Researcher: What is the starting design, and how does it sit on its target, a HIT domain-containing protein from Chloroflexota?

Target: MSDLKHRILYSKPISGLISFLFTHADKLVPVSRLRESPNWLAFSHPNPAYPVHILIVPKRKITNWMQLPVADPALYADFVALTQSMIKDFCLEAAGYRLIVNGGINQDFPHLHIHLVAGEAN

Starting minibinder: GLEEILRVLREHVEERLRYLQDEHRYAEEVKAAPEDREYVRELVEAFRDAFEFLKNFGGLSDEEKIREARRHLARIFDLLLFN

Here is the predicted structure of the unmutated complex.
């Protein structure tokens, strides 16, 4: 990602819009929804790098992993339940799966997103 | 409701359009790489088109408003998040 593209994506105006869409304009978010829980939205990655490539995002303004509220156990129980249901229902146990959080310079856009992936990378 | 969400979205899009126009001007002034200048230009166009839609719905139904808003946001998401 170029320095200009990164600066724009992580600018206050653009990061604020991304957060607004995921937190307040849910019906307008143009993604292929798979599952939803009280705190999380799971959708198919529109440009998948794996045969199974799911993004899981919080429905709160949480920019990255380090901003997760550690004193909110319901948020994490909800995440675990959601991911376990998808792994079970999509039969990912036997073939194998990964949950990936890209942090720091590896994070592509400024709203926390966790990858649930299975199969060999494209 | 939908009207409130669309009104707030319009305000967000307008503010970001102004920001992106400044970024485009900056990229031209510093003679950024052609691909970076093209990227910012595409963002400006996507946000401009979205803003023009959000200013005036004509006689569109709520379903048509949602569909069109999602179409504009899909273009924006592709440029920002998934390209």
């Amino acid at each position: 990602m170029s320095d200009l593209k990164h600066r724009i994506l992580y600018s206050k105006p653009i990061s604020g819009l991304i957060s607004f869409l995921f937190t307040h304009a849910d019906k307008l978010v143009p993604v292929s929804r798979l599952r939803e829980s009280p705190n999380w939205l799971a959708f198919s990655h529109p440009n998948p790098a794996y045969p199974v490539h799911i993004l899981i995002v919080p429905k709160r303004k949480i920019t990255n992993w380090m901003q997760l509220p550690v004193a909110d156990p319901a948020l994490y129980a909800d995440f675990v339940a959601l991911t376990q249901s998808m792994i079970k229902d999509f039969c990912l146990e036997a073939a194998g799966y990964r949950l990936i959080v890209n942090g720091g310079i590896n994070q592509d856009f400024p709203h926390l997103h966790i990858h649930l992936v299975a199969g060999e990378a494209n | 409701g939908l009207e409130e969400i669309l009104r707030v979205l319009r305000e967000h899009v307008e503010e970001r359009l102004r920001y992106l126009q400044d970024e485009h001007r900056y990229a031209e002034e510093v003679k950024a790489a052609p691909e970076d200048r093209e990227y910012v230009r595409e963002l400006v166009e996507a946000f401009r088109d979205a803003f023009e839609f959000l200013k005036n719905f004509g006689g569109l139904s709520d379903e048509e408003k949602i569909r069109e808003a999602r179409r504009h946001l899909a273009r924006i998401f592709d440029l920002l998040l998934f390209n």

Modeller: The binder's first helix lies along target Pro13, Ile14, Leu17 and Phe20, and its second meets target Leu4, Lys5 and Leu17. Its third runs from target Leu28 and Pro30 to Phe43, Pro46 and Leu55. Every structure and binding outcome here is computed, not measured.

Researcher: Binder Glu45, in the second helix, has no steady target contact. Does Glu45Ala bind better or worse?

Modeller: Neither; predicted binding is about the same, so the parent sequence stays. Alanine also makes no lasting contact, which probably explains it.

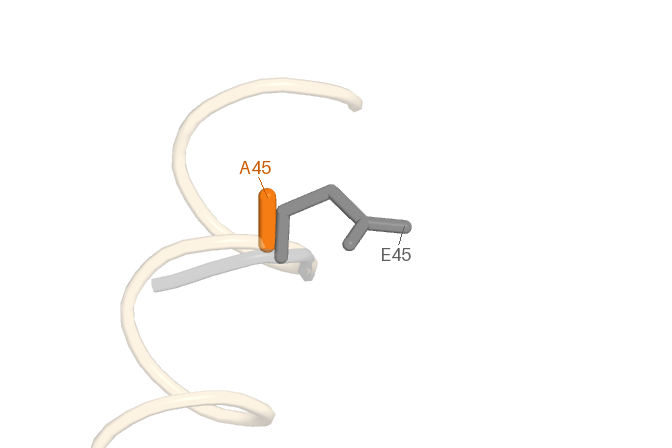
Glu45Ala, with the old side chain gray and the new one orange; target residues, blue in close-ups, are too distant to appear. Throughout, dashed lines are the polar contacts of just the one model drawn; the description keeps to bonds found in a majority of the models.

Researcher: Binder Phe47, in the same helix, rests against target Leu17. Is Phe47Asp an improvement or a regression?

Modeller: A predicted regression. Aspartate loses that contact, and binder Arg16 and Tyr19 lose hydrogen bonds to the target. A short, charged side chain probably cannot cover this greasy surface.

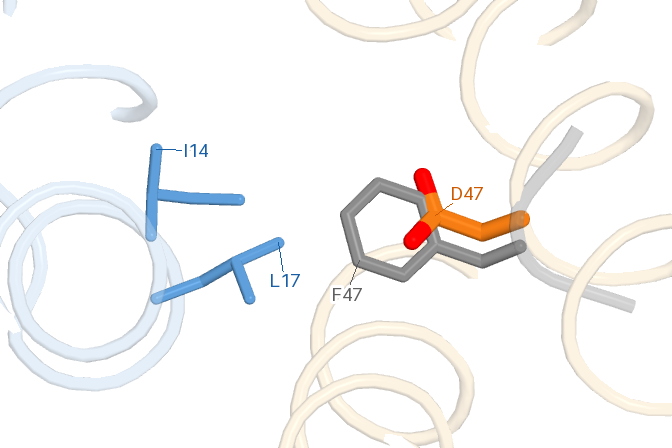
Phe47Asp beside target Ile14 and Leu17.

Researcher: Binder Val40, also in the second helix, touches target Leu4. Is Val40Asn bad news?

Modeller: Yes, predicted binding drops. Asparagine only grazes target Leu4 and Ile8, and its polar amide likely suits them less than valine's methyl groups do.

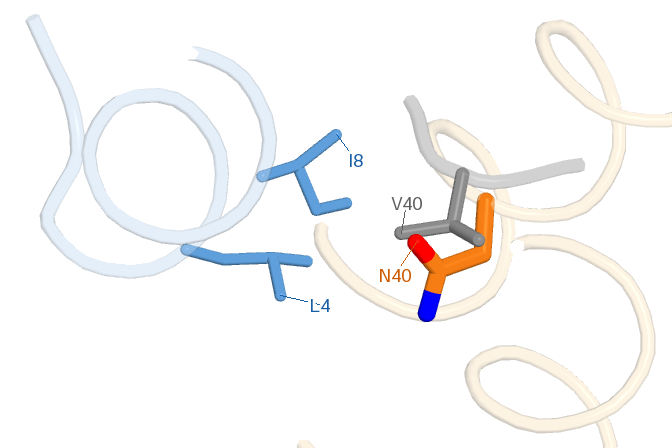
Val40Asn beside target Leu4 and Ile8.

Researcher: In the third helix, binder Arg70 hydrogen-bonds to the backbone of target Lys27 and Val29 and leans on Leu28. Would Arg70Glu hold more firmly?

Modeller: No, about as firmly in the prediction, so arginine stays. Glutamate keeps the Leu28 contact but loses the hydrogen bonds. Removing a positive charge near target Arg33 may offset that loss.

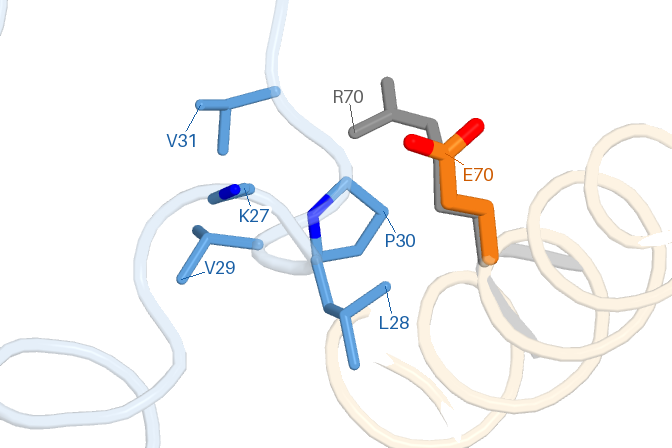
Arg70Glu beside the target stretch from Lys27 to Val31.

Researcher: Binder Phe82, ending the third helix, nestles against target Phe43, Pro46 and Leu55. Does Phe82Asp bind better or worse?

Modeller: Worse; modelled binding drops. Aspartate merely brushes target Asn47, apparently leaving the hydrophobic patch uncovered.

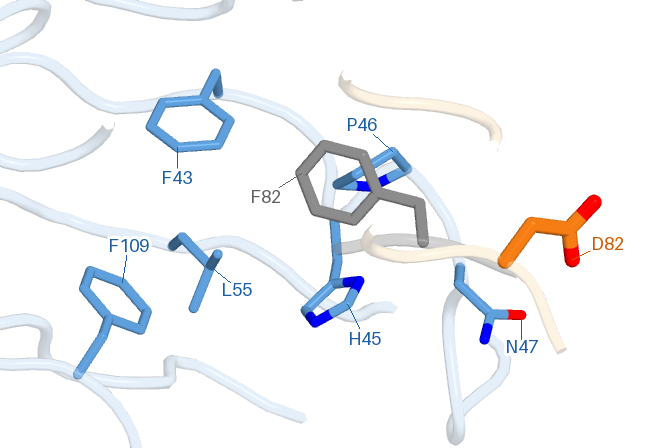
Phe82Asp with target Phe43, Pro46, Asn47 and Leu55.

Researcher: Binder Ala27, in the first helix, hardly reaches target Leu4. Is Ala27Phe an improvement or a regression?

Modeller: A predicted regression. The ring does reach Leu4, but binder Tyr19 loses its hydrogen bond to target Ser11, and binder Glu23 comes off target Ile8. The added bulk may shift how the helix sits.

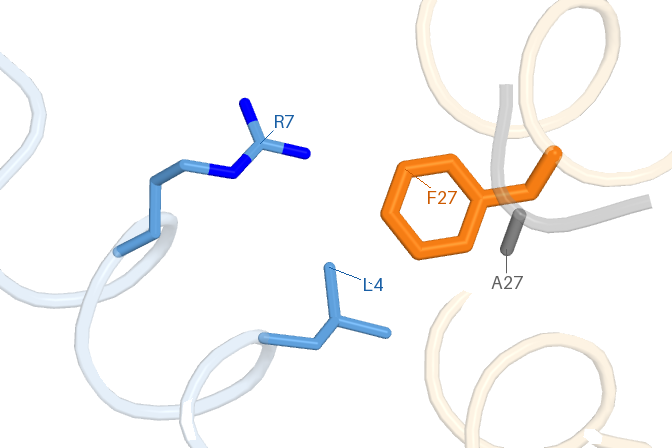
Ala27Phe beside target Leu4 and Arg7.

Researcher: Binder His12, in the first helix, lies against target Phe20. Is His12Lys bad news?

Modeller: No, it's good news for predicted binding, and this mutant becomes the parent sequence. Lysine still touches Phe20, perhaps through its flexible carbon chain. Binder Leu81 picks up target Phe22, but that also happens with Glu45Ala and Arg70Glu, so the contacts don't explain the gain.

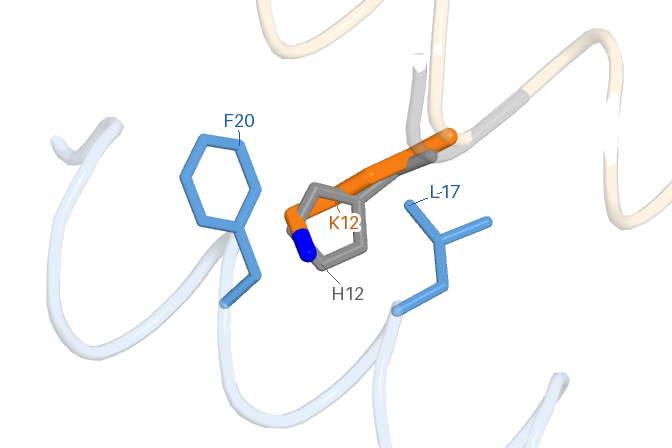
His12Lys beside target Leu17 and Phe20.

Researcher: Binder Phe77, in the third helix, sits among target Leu21, Phe22, Val29 and Pro30. Would Phe77Tyr hold more firmly?

Modeller: No, it is predicted to hold far less firmly. Tyrosine touches the same residues, so the contacts alone give no reason. Its hydroxyl may be buried in a nonpolar pocket, giving up water without finding a hydrogen-bond partner.

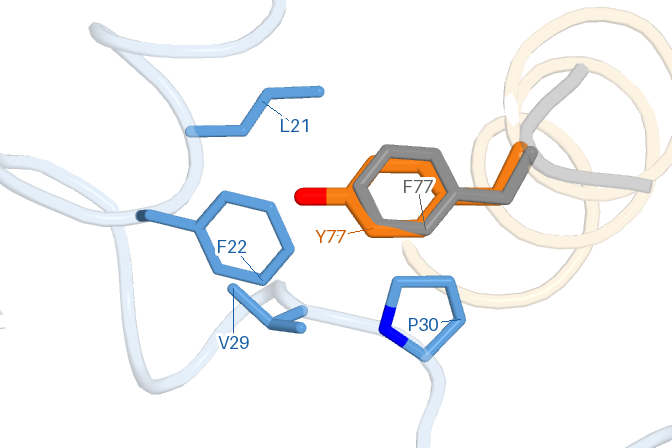
Phe77Tyr among target Leu21, Phe22, Val29 and Pro30.

Researcher: Binder Arg16, in the first helix, touches target Pro13 and Ile14 and hydrogen-bonds to the Pro13 backbone. Does Arg16Trp bind better or worse?

Modeller: Far worse, by prediction. Tryptophan keeps those interactions and adds target Leu17, while binder Tyr19 and Leu20 come off target Ile14. The rigid ring may be too bulky here, though the contacts don't establish that.

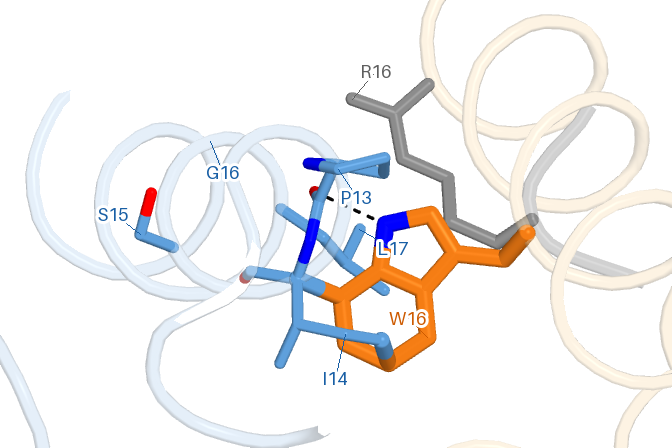
Arg16Trp beside target Pro13, Ile14 and Leu17.

Researcher: Is Arg16Asn, replacing that same arginine against target Pro13 and Ile14, an improvement or a regression?

Modeller: A predicted improvement, and it joins the parent sequence. Asparagine hydrogen-bonds to the backbone of both residues, and binder Glu15 now touches target Pro13. Binder Tyr19 and Leu20 leave target Ile14 here too, so that loss alone cannot explain tryptophan's result. A compact amide probably fits this backbone better than either large side chain.

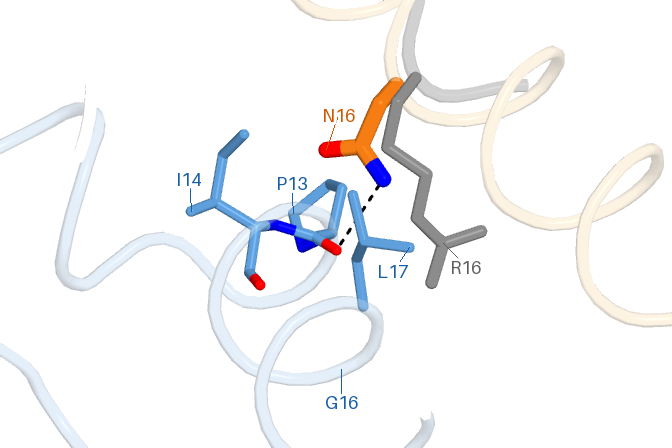
Arg16Asn beside target Pro13, Ile14, Gly16 and Leu17.

Researcher: At the third helix's end, binder Leu81 touches target Phe109, and binder Phe82 touches target Phe43, His45, Pro46 and Leu55. Is Leu81Ile with Phe82Trp bad news?

Modeller: No, the prediction is good news, and both enter the parent sequence. Isoleucine keeps target Phe109. Tryptophan retains phenylalanine's partners, also reaches Phe109, and makes a backbone hydrogen bond with target Asn47. The larger ring plausibly fills the patch better, but neither mutation appears alone, so the credit belongs to the pair.

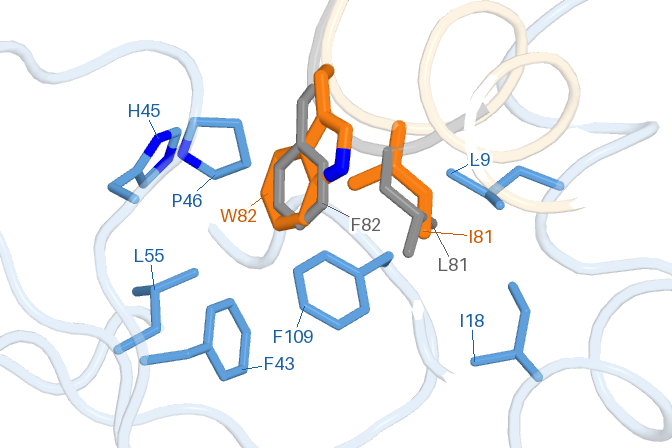
Leu81Ile and Phe82Trp with target Phe43, His45, Pro46, Leu55 and Phe109.

Researcher: Binder Leu9, in the first helix, only skims target Leu17, Phe20, Leu21 and Leu28. Would Leu9Phe hold more firmly?

Modeller: No, the modelled hold is about as firm, so leucine stays. The ring settles against target Leu17, but seemingly adds little at a residue the binder already covers.

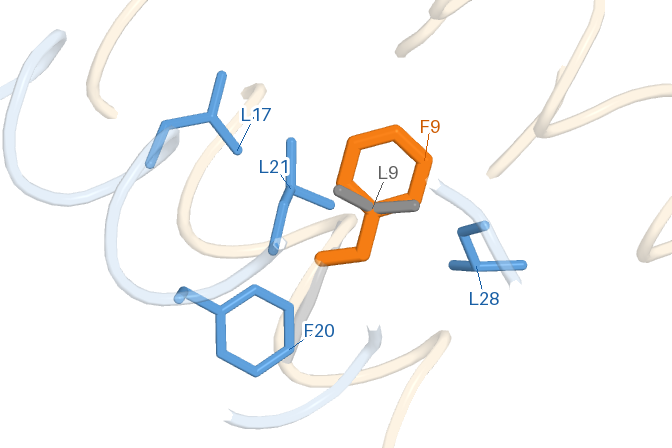
Leu9Phe near target Leu17, Phe20, Leu21 and Leu28.

Researcher: Binder Phe47 now touches target Ile14 and Leu17, while binder Trp82 covers the patch around target Phe43. Does Phe47Ser with Trp82Met bind better or worse?

Modeller: Far worse; predicted binding falls steeply. Serine makes no steady contact. Methionine touches target His45, Pro46 and Asn47 but misses Phe43, Leu55 and Phe109. Both mutations remove aromatic packing, a likely cause, though their shares cannot be separated.

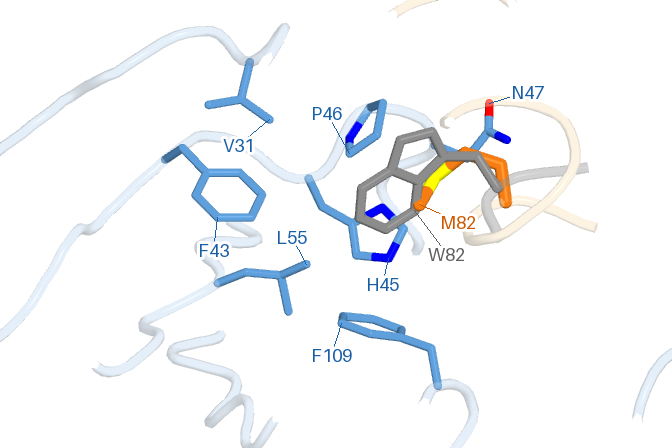
Trp82Met with target Phe43, His45, Pro46, Asn47, Leu55 and Phe109.

Researcher: Binder Ile66, in the third helix, touches target Leu28. Is Ile66Val an improvement or a regression?

Modeller: Neither; it is predicted to perform on par, and isoleucine stays. Valine still reaches Leu28, suggesting the extra carbon is dispensable.

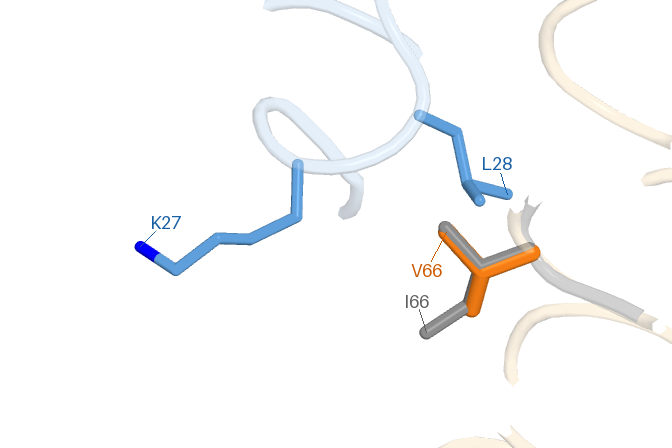
Ile66Val beside target Lys27 and Leu28.

Researcher: Binder Arg70 now hydrogen-bonds to the backbone of target Lys27, Val29 and Val31, and still leans on Leu28. Is Arg70Leu bad news?

Modeller: No, neither good nor bad in the prediction, so the parent sequence is unchanged. Leucine gives up the hydrogen bonds and lies against target Leu28 and Pro30. Together with Arg70Glu, this suggests those bonds are replaceable.

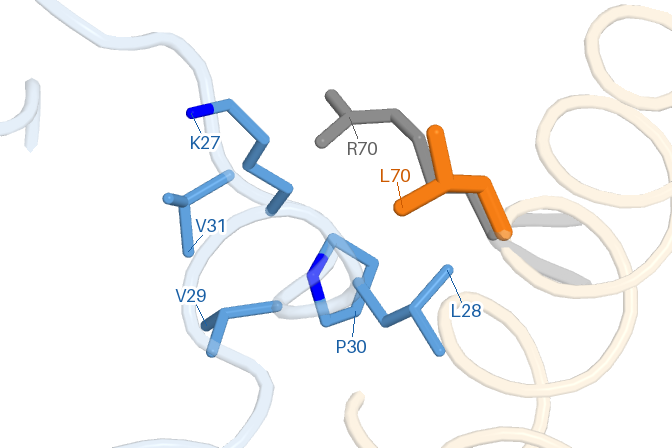
Arg70Leu beside the target stretch from Lys27 to Val31.

Researcher: Binder Ala69, in the third helix, grazes target Leu28, and binder Trp82 spans target Phe43, His45, Pro46, Leu55 and Phe109. Would Ala69Ile with Trp82Val hold more firmly?

Modeller: No, far less firmly, as modelled. Isoleucine gains proper contact with Leu28, but valine loses the whole patch and scarcely reaches target Asn47. Losing the ring is the likelier cause, given Phe82Asp, although this mutant doesn't isolate it.

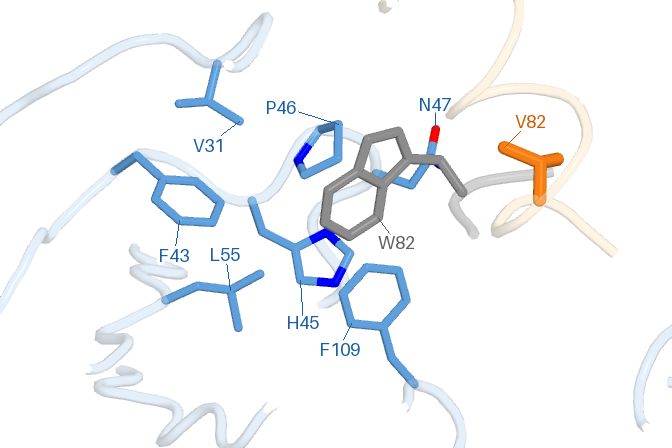
Trp82Val with target Phe43, His45, Pro46, Asn47, Leu55 and Phe109.

Researcher: Which design is best overall?

Modeller: The one carrying His12Lys, Arg16Asn, Leu81Ile and Phe82Trp. Its predicted binding is far better than the starting design's, and its interface is modelled with confidence.

Final sequence: GLEEILRVLREKVEENLRYLQDEHRYAEEVKAAPEDREYVRELVEAFRDAFEFLKNFGGLSDEEKIREARRHLARIFDLLIWN

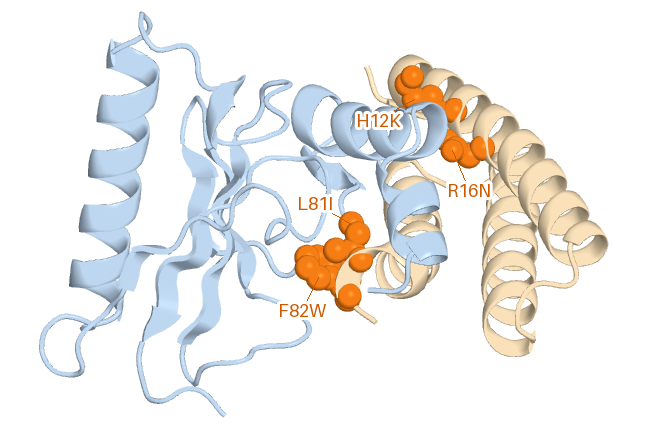
The final complex, with the target pale blue, the binder pale orange and the side chains that differ from the start as orange spheres.

Researcher: What does this target want from a binder?

Modeller: The predictions favor hydrophobic anchors matched to each patch. Binder Phe77 sits among target Leu21, Phe22, Val29 and Pro30, binder Phe47 covers target Ile14 and Leu17, and binder Val40 meets target Leu4. They also favor a large aromatic at binder position 82, best as tryptophan paired with Ile81. On the binder's first helix, they prefer lysine at 12 and a compact asparagine at 16 that hydrogen-bonds to the target backbone.

Binder positions 9, 45, 66 and 70 tolerate the substitutions tried, without predicted gain. The predictions argue against small or polar replacements for the anchors, even an added hydroxyl at 77, and against bulky rings at 16 or 27, despite the new contacts those rings make.